The target is a DUF7508 domain-containing protein from a Rhodospirillaceae bacterium, possibly one domain of a longer chain. Its binding site is built largely from loops, spanning E11 to S13, N31 to E35 and L60 to T65. These are bordered by strand residues I37, S66 and F67 and helical residues including L58, L96 and A97.

Target sequence: MSIRLDKPWIEFSKQSIDRLTGHLGVYQLANAGKEIIYIGVAGARSRFGLRGELQKWLELDDIATSFFRLEVTMAYKTRHAELLQIFLYDFKRLPLANKNLNVKSMGRLNVG

The starting binder is an antibody Fv: VH: QVQLQESGPGLVAPSQSLSITCTVSGFSLELAKLNWVRQPPGKGLEWLGMIEQLATTYYNSALKSRLSISKDNSKSQVFLKMNSLHTDDTARYYCARRRQFAAFYWGQGTTLTVSS VL: DIVLTQSPASLSASVGETVTITCRASGNIDDYLAWYQQKQGKSPQLLVYSANTLADGVPSRFSGSGSGTQYSLKINSLQPEDFGSYYCQHSSVYSSTFGGGTKLEIK

The two are predicted to dock like this:
Amino acid sequence: MSIRLDKPWIEFSKQSIDRLTGHLGVYQLANAGKEIIYIGVAGARSRFGLRGELQKWLELDDIATSFFRLEVTMAYKTRHAELLQIFLYDFKRLPLANKNLNVKSMGRLNVG
Amino acid sequence: QVQLQESGPGLVAPSQSLSITCTVSGFSLELAKLNWVRQPPGKGLEWLGMIEQLATTYYNSALKSRLSISKDNSKSQVFLKMNSLHTDDTARYYCARRRQFAAFYWGQGTTLTVSS
Amino acid sequence: DIVLTQSPASLSASVGETVTITCRASGNIDDYLAWYQQKQGKSPQLLVYSANTLADGVPSRFSGSGSGTQYSLKINSLQPEDFGSYYCQHSSVYSSTFGGGTKLEIK
């Protein structure tokens, strides 16, 4: 069983997100009850890393988000898959927003 | 396009219970936060509560003992129930979608009159 | 819990005038403040969010300002369609609250 991401939750706000660094890694979005709604990644195609990915989510209205947390890692592909596997083991489903196939905020649209 | 439509009984006697339905379209209810707000005639806006993903609910503490919010994602419906109605509960009742910047996108509202 | 104190409660003004409505929070709300216009018999309509960002389609004669605990809505060159009620709003992670409202009437 792989290690869960257990860092403290951070309020999902412009103030907290604009202060982030542009490192690569993985992140989790949660509702007000601190239940994970989305597990995402900031990889090589993420223009401004974790900050840029979370800034995109802040501008979109597709997922109502209350908290986030993140982990800086160059092993972001492996870590992202691991966190999804842990969630699937715990809840027997994907997170609600990961089940939705058409989320434009993933940083793969509008990139030249 | 985003739409929220409230429907309810219109007129209810004191001590009975209210049930109002908000039917939504143009967005995923499953991924959203939905709020209830009321406005007595000639008075201000009063937040009642919200329901979010996985049906977690939060309520105005002054009214919590009388309120219940629930939803059915498959029908795109959110429900407000309020027990032990008083004439002071006469108001226009709104459902509203909470957006990322904490602002609301409002339905048209439905009027409840609590009268003998 | 945050309490919003909105002033004035009512205001009379003429077309073409400039008016300012204020909203004071009982604690720092970090610009998580919205302004709504409500015409009689209608639902509230968003004017400003994040303290100073105009919502889509809102005329530039509306502006929001402030920080910390003190916020204002300014309406330049009032038009006939601007008369109605105005509300400020703050939302936390778990709840939402409204100011008491300002009724803007034709002088």

Numbering runs sequentially along each chain. Residues marked heavy or light belong to the antibody, and unmarked ones to the target. All structures and binding outcomes here are computed, not measured. Each step is compared with the best design so far, called the reference.

The first mutation is light V93A, in CDR-L3, where the valine packs against E11, A32 and F67. The variant shows a large loss of predicted affinity. No reliable complex emerges, suggesting that alanine is too small to bridge these residues.

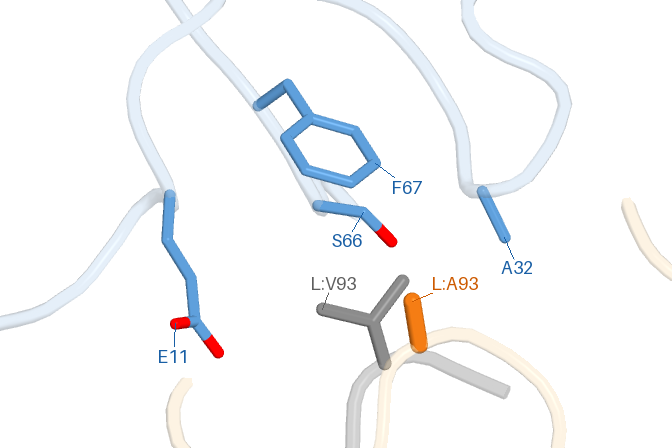
Light V93A near E11, A32, S66 and F67, with the old side chain gray, the new one orange and target residues blue. The close-ups each come from a single predicted structure, whose polar contacts are dashed; some don't hold up in repeat predictions, and the text doesn't count them.

Next door, light Y94F removes the hydroxyl from a tyrosine resting on A32. The predicted outcome is a large loss of binding. The model cannot place the antibody with confidence, and the tyrosine's contacts, which include no hydrogen bond to the target, do not explain why.

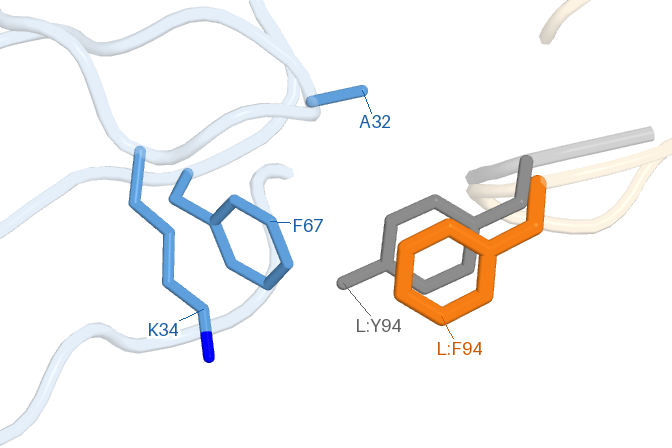
Light Y94F overlaid on the reference pose, near A32, K34 and F67.

Light D30N alters a CDR-L1 aspartate that only grazes Q15. Against the target, this variant is predicted to perform better than the reference, and it becomes the new reference. Asparagine grazes Q15 just as lightly. Shedding a negative charge may help near the acidic E11, but no new contact accounts for the gain.

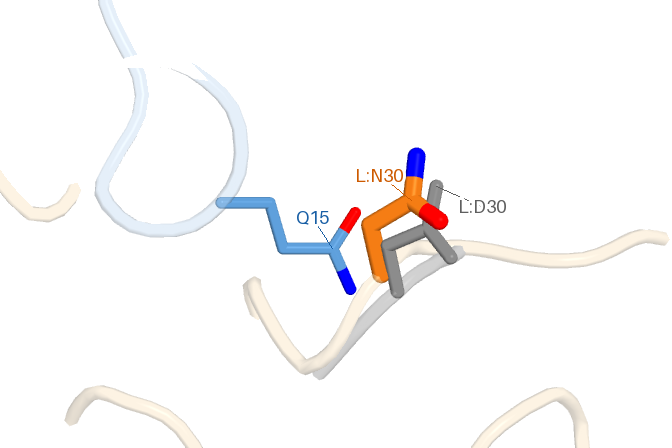
Light D30N beside Q15.

Light V93K + light Y94F changes both the valine against E11, A32 and F67 and the tyrosine on A32. Predicted affinity falls steeply, and no dependable pose is found. Lysine could in principle pair with E11, but light Y94F was already damaging alone, so the lysine cannot be judged separately.

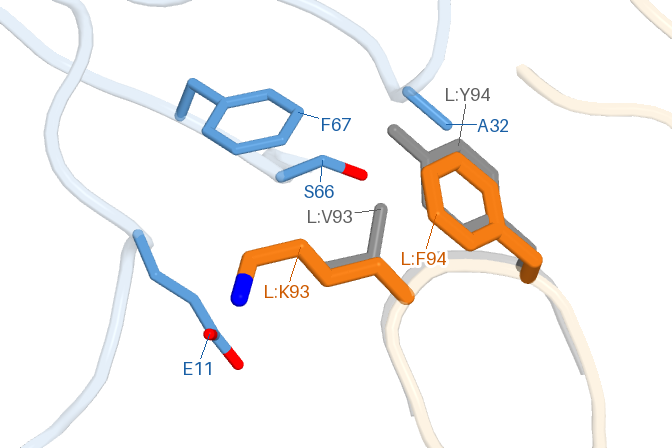
Light V93K + light Y94F overlaid on the reference pose, near E11, A32, S66 and F67.

Heavy F101Y adds a hydroxyl to a CDR-H3 ring that lies against L58. The outcome is no real change in predicted binding, and the reference stands. Tyrosine keeps L58 and reaches K14. Elsewhere, heavy R99 gains a salt bridge to D62, while several backbone hydrogen bonds rearrange or disappear, including that from heavy R97 to D61. These changes may offset one another.

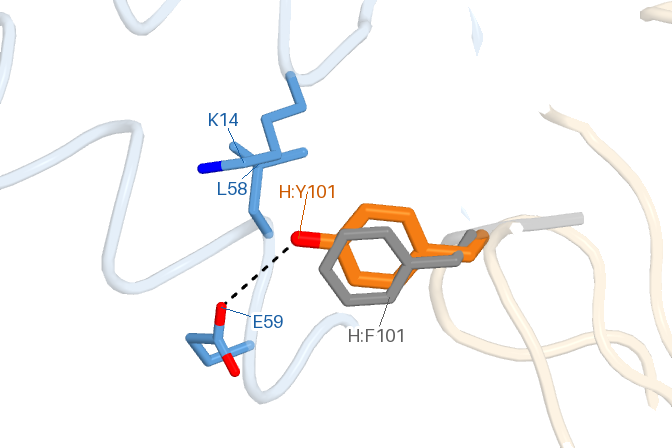
Heavy F101Y with K14, L58 and E59.

Heavy E52L + heavy Y58T falls in CDR-H2. The glutamate hydrogen-bonds to N31 and the backbone of A32 and G33, despite lying near the like-charged E35. The tyrosine packs on A32 and bonds to the G33 backbone. The variant is predicted to perform far worse than the reference and has no trustworthy pose. Leucine cannot make the glutamate's bonds and threonine lacks the ring's reach, so either could be responsible.

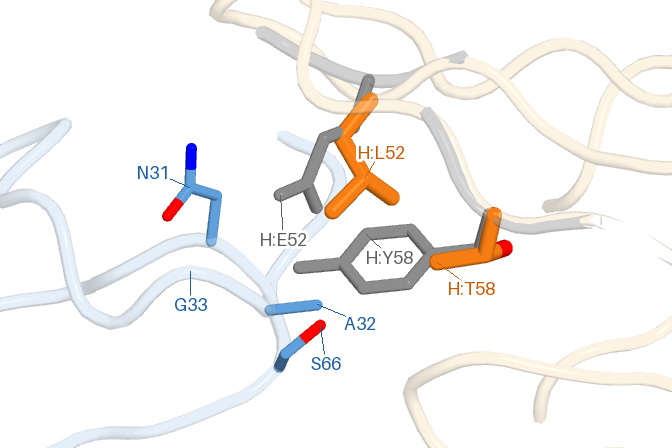
Heavy E52L + heavy Y58T overlaid on the reference pose, near N31, A32, G33 and S66.

In CDR-H3, heavy R98K + heavy F101L replaces an arginine with no lasting target contact and the phenylalanine against L58. Predicted affinity rises, and both mutations enter the reference. Lysine likewise makes no steady contact, while leucine retains L58. Nearby, heavy Q100 gives up hydrogen bonds to the backbone of W57, L60 and I63 and packs against F12 and T65. The loop may settle more favorably, though neither mutation can be credited alone.

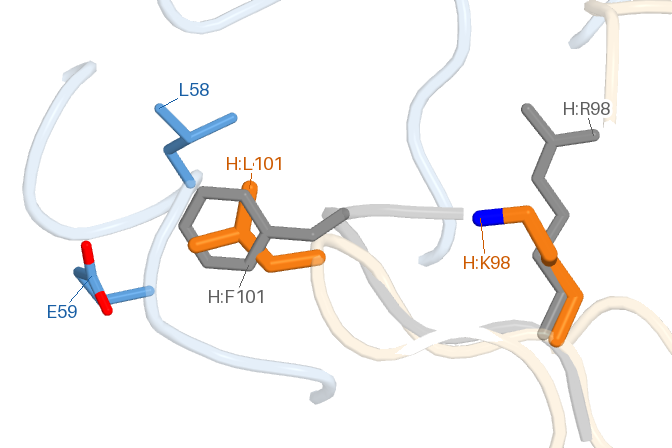
Heavy R98K + heavy F101L, with L58 and E59.

Heavy T56N + heavy L101Y exchanges a CDR-H2 threonine that hydrogen-bonds to E35 and the new leucine on L58. Modelled binding is essentially unchanged, so neither is kept. Asparagine preserves the E35 bond, and tyrosine touches L58 and K14 and bonds to E59. Heavy Q100 reverts to its earlier contacts, and heavy Q53 leaves L96. The added polar contacts may merely compensate for lost packing.

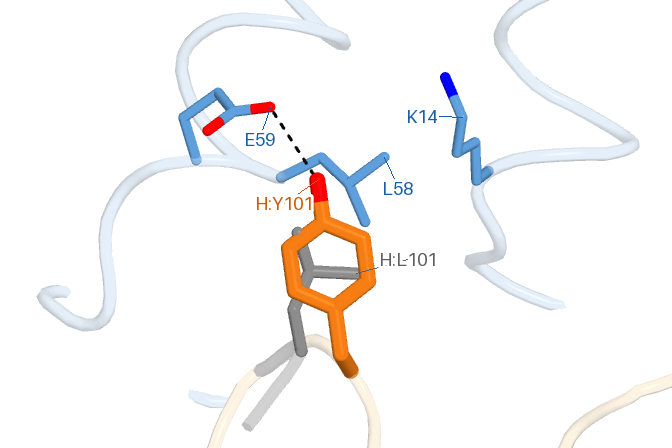
Heavy L101Y with K14, L58 and E59.

Heavy Q100N + light Y94T shortens two side chains. The glutamine packs among F12, L58 and T65 and bonds to the T65 backbone, while the tyrosine covers A32. The variant is predicted to perform on par with the reference, which is retained. Asparagine still contacts F12 and L58 and bonds to the backbone of W57, I63 and T65. Threonine only brushes A32, so a ring appears dispensable at light 94 in this setting. Unlike phenylalanine, threonine keeps a hydroxyl, but the contacts do not establish that this matters.

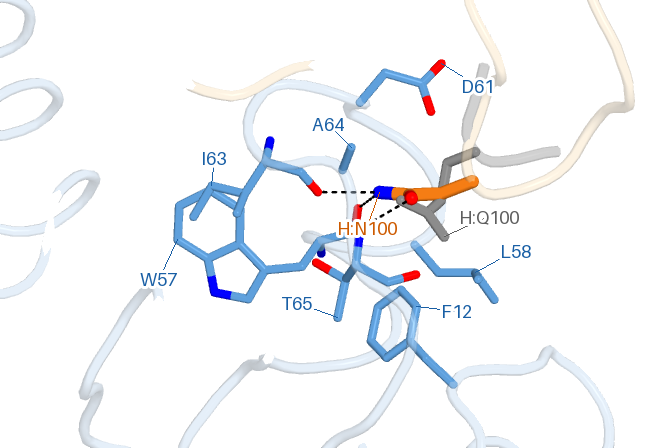
Heavy Q100N with F12, W57, L58, D61, I63, A64 and T65.

Light V93A now returns on the current reference, where the valine contacts E11, A32, S66 and F67. Predicted affinity drops sharply. This time a pose is obtained, with alanine just skimming A32 and S66 and missing E11 and F67. Heavy E52 also loses its bond to N31. The valine's branched bulk probably fills a space that a single methyl cannot.

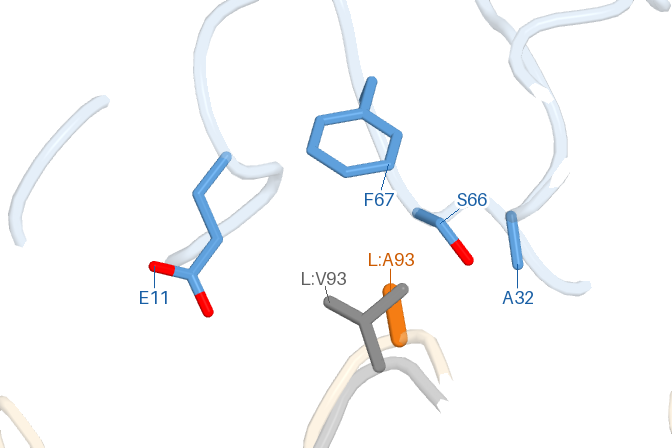
Light V93A with E11, A32, S66 and F67.

Heavy R97G + heavy L101F removes a CDR-H3 arginine that bonds to the D61 backbone and restores phenylalanine against L58. The computed result is a large loss of binding, with no credible complex. Earlier references accommodated that phenylalanine, so glycine is the likelier cause. Because the heavy F101Y variant lost the same D61 bond without penalty, the damage may instead reflect a more flexible loop or the missing positive charge.

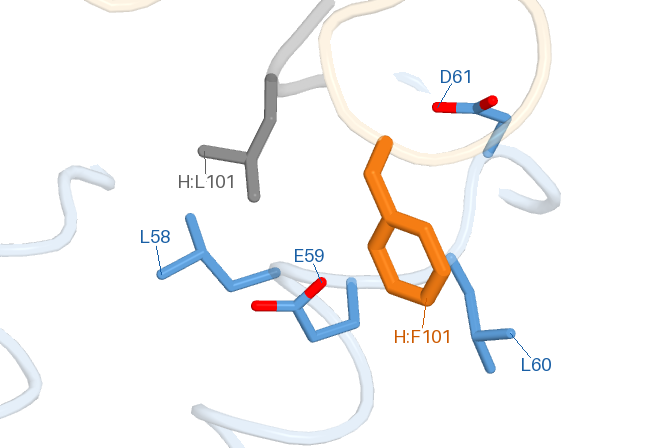
Heavy L101F overlaid on the reference pose, near L58, E59, L60 and D61.

Heavy A55S changes a CDR-H2 alanine that makes no persistent target contact. The variant is expected to perform about as well as the reference and is not adopted. Serine also stays clear of the target, although heavy Q100 loses its packing on T65. A small substitution facing no partner probably has little to gain or lose.

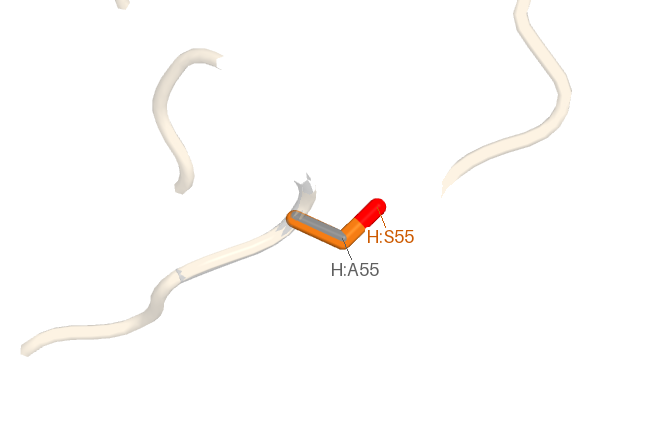
Heavy A55S, with no target residue close enough to draw.

Heavy A32Y + light N30K enlarges two lightly engaged residues, a CDR-H1 alanine at the edge of A64 and the asparagine near Q15. Predicted affinity is much lower. Tyrosine packs on D61, D62 and I63 and bonds to their backbone, while lysine grazes E11 and Q15. In CDR-H2, however, heavy Q53 loses its contact with L96 and its bond to N31, and heavy Y58 loses its bond to G33. The bulky ring may shift the antibody out of register, although the lysine could also contribute.

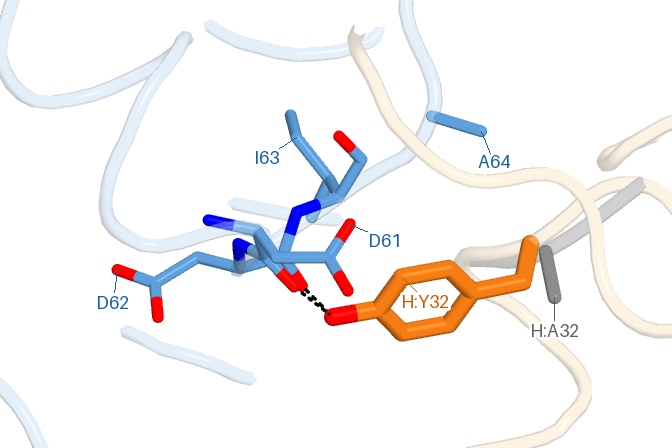
Heavy A32Y with D61, D62, I63 and A64.

Heavy L31R replaces a CDR-H1 leucine that nestles against I63, L96 and A97 while its backbone bonds to that of A64. The outcome is a large predicted loss of binding, and the docking becomes uncertain. A long, charged side chain is probably a poor match for this hydrophobic patch.

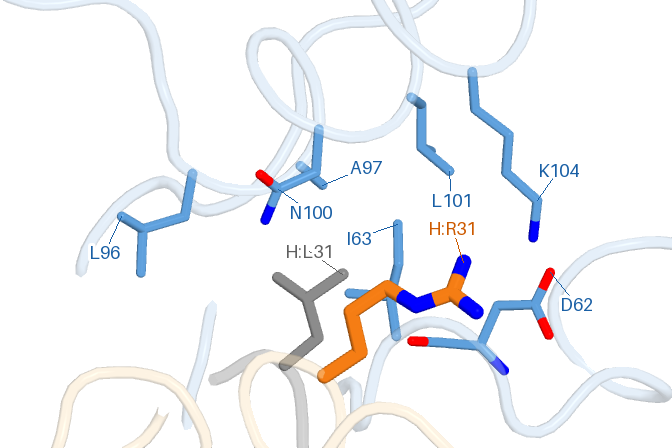
Heavy L31R overlaid on the reference pose, near I63, L96, A97, N100 and K104.

Heavy Y58F takes the hydroxyl from the tyrosine that packs on A32 and bonds to the G33 backbone. In the model, the variant performs on par with the reference, which stays in place. The ring remains on A32 without the hydrogen bond, suggesting that this bond contributes little.

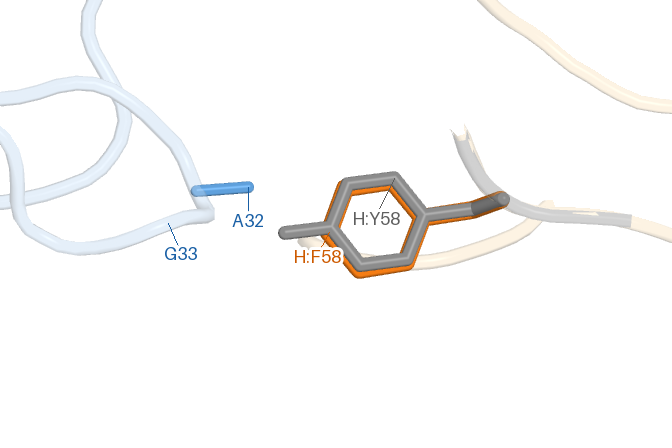
Heavy Y58F with A32 and G33.

Heavy L31R + heavy Y58E puts charges in place of the leucine on I63, L96 and A97 and the ring on A32. Predicted affinity falls far below the reference, with no convincing pose. The arginine alone was enough for such a loss, so the glutamate's own effect is unknown.

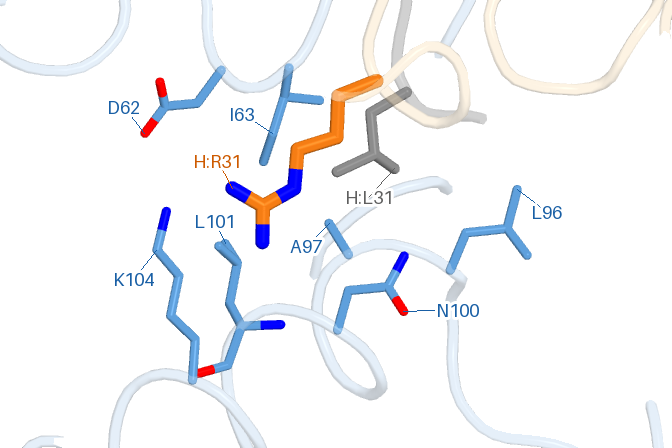
Heavy L31R overlaid on the reference pose, with D62, I63, L96, A97 and L101.

Heavy L31H + heavy L54E replaces two leucines that share L96, the first also touching I63 and A97 and the second E35. The predicted outcome is again a large loss of binding, without a well-defined complex. Both mutations bring polar groups to a hydrophobic surface, and glutamate may also be repelled by E35. Their separate contributions cannot be resolved.

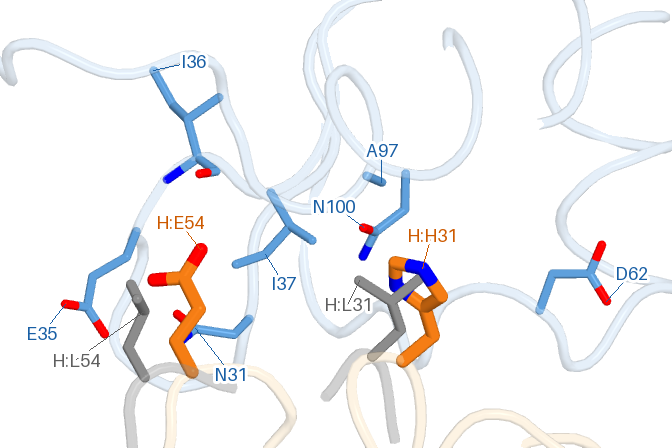
Heavy L31H + heavy L54E overlaid on the reference pose, near N31, E35, I37, D62, A97 and N100.

The best design overall carries light D30N + heavy R98K + heavy F101L. It has a confidently modelled interface and is predicted to bind far better than the starting antibody.

Final sequence: VH: QVQLQESGPGLVAPSQSLSITCTVSGFSLELAKLNWVRQPPGKGLEWLGMIEQLATTYYNSALKSRLSISKDNSKSQVFLKMNSLHTDDTARYYCARKRQLAAFYWGQGTTLTVSS VL: DIVLTQSPASLSASVGETVTITCRASGNINDYLAWYQQKQGKSPQLLVYSANTLADGVPSRFSGSGSGTQYSLKINSLQPEDFGSYYCQHSSVYSSTFGGGTKLEIK

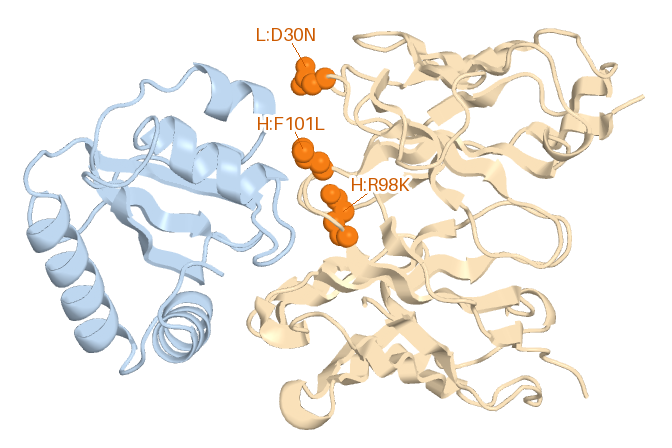
The final complex, with the target pale blue, the binder pale orange and side chains that differ from the start as orange spheres.

For this target, the predictions favor two nonpolar anchors: leucine at heavy 31 against I63, L96 and A97, and valine at light 93 against E11, A32 and F67. Around the N31 to E35 loop, they support keeping the hydrogen-bonding heavy E52, the hydrophobic heavy L54 and an aromatic ring at heavy 58, although the evidence comes mostly from paired mutations. In CDR-H3, the favored designs keep heavy R97 and heavy R99 facing D61, an amide at heavy 100, and a side chain at heavy 101 that packs on L58, preferably leucine paired with heavy K98. At the rim, neutral asparagine is preferred to aspartate at light 30.

The predictions argue against charge at heavy 31, a smaller residue at light 93 and phenylalanine at light 94. Less certainly, they disfavor glycine at heavy 97 and the combination of bulk at heavy 32 with lysine at light 30. Extra contacts alone do not assure better predicted binding, particularly when they come at the expense of existing ones.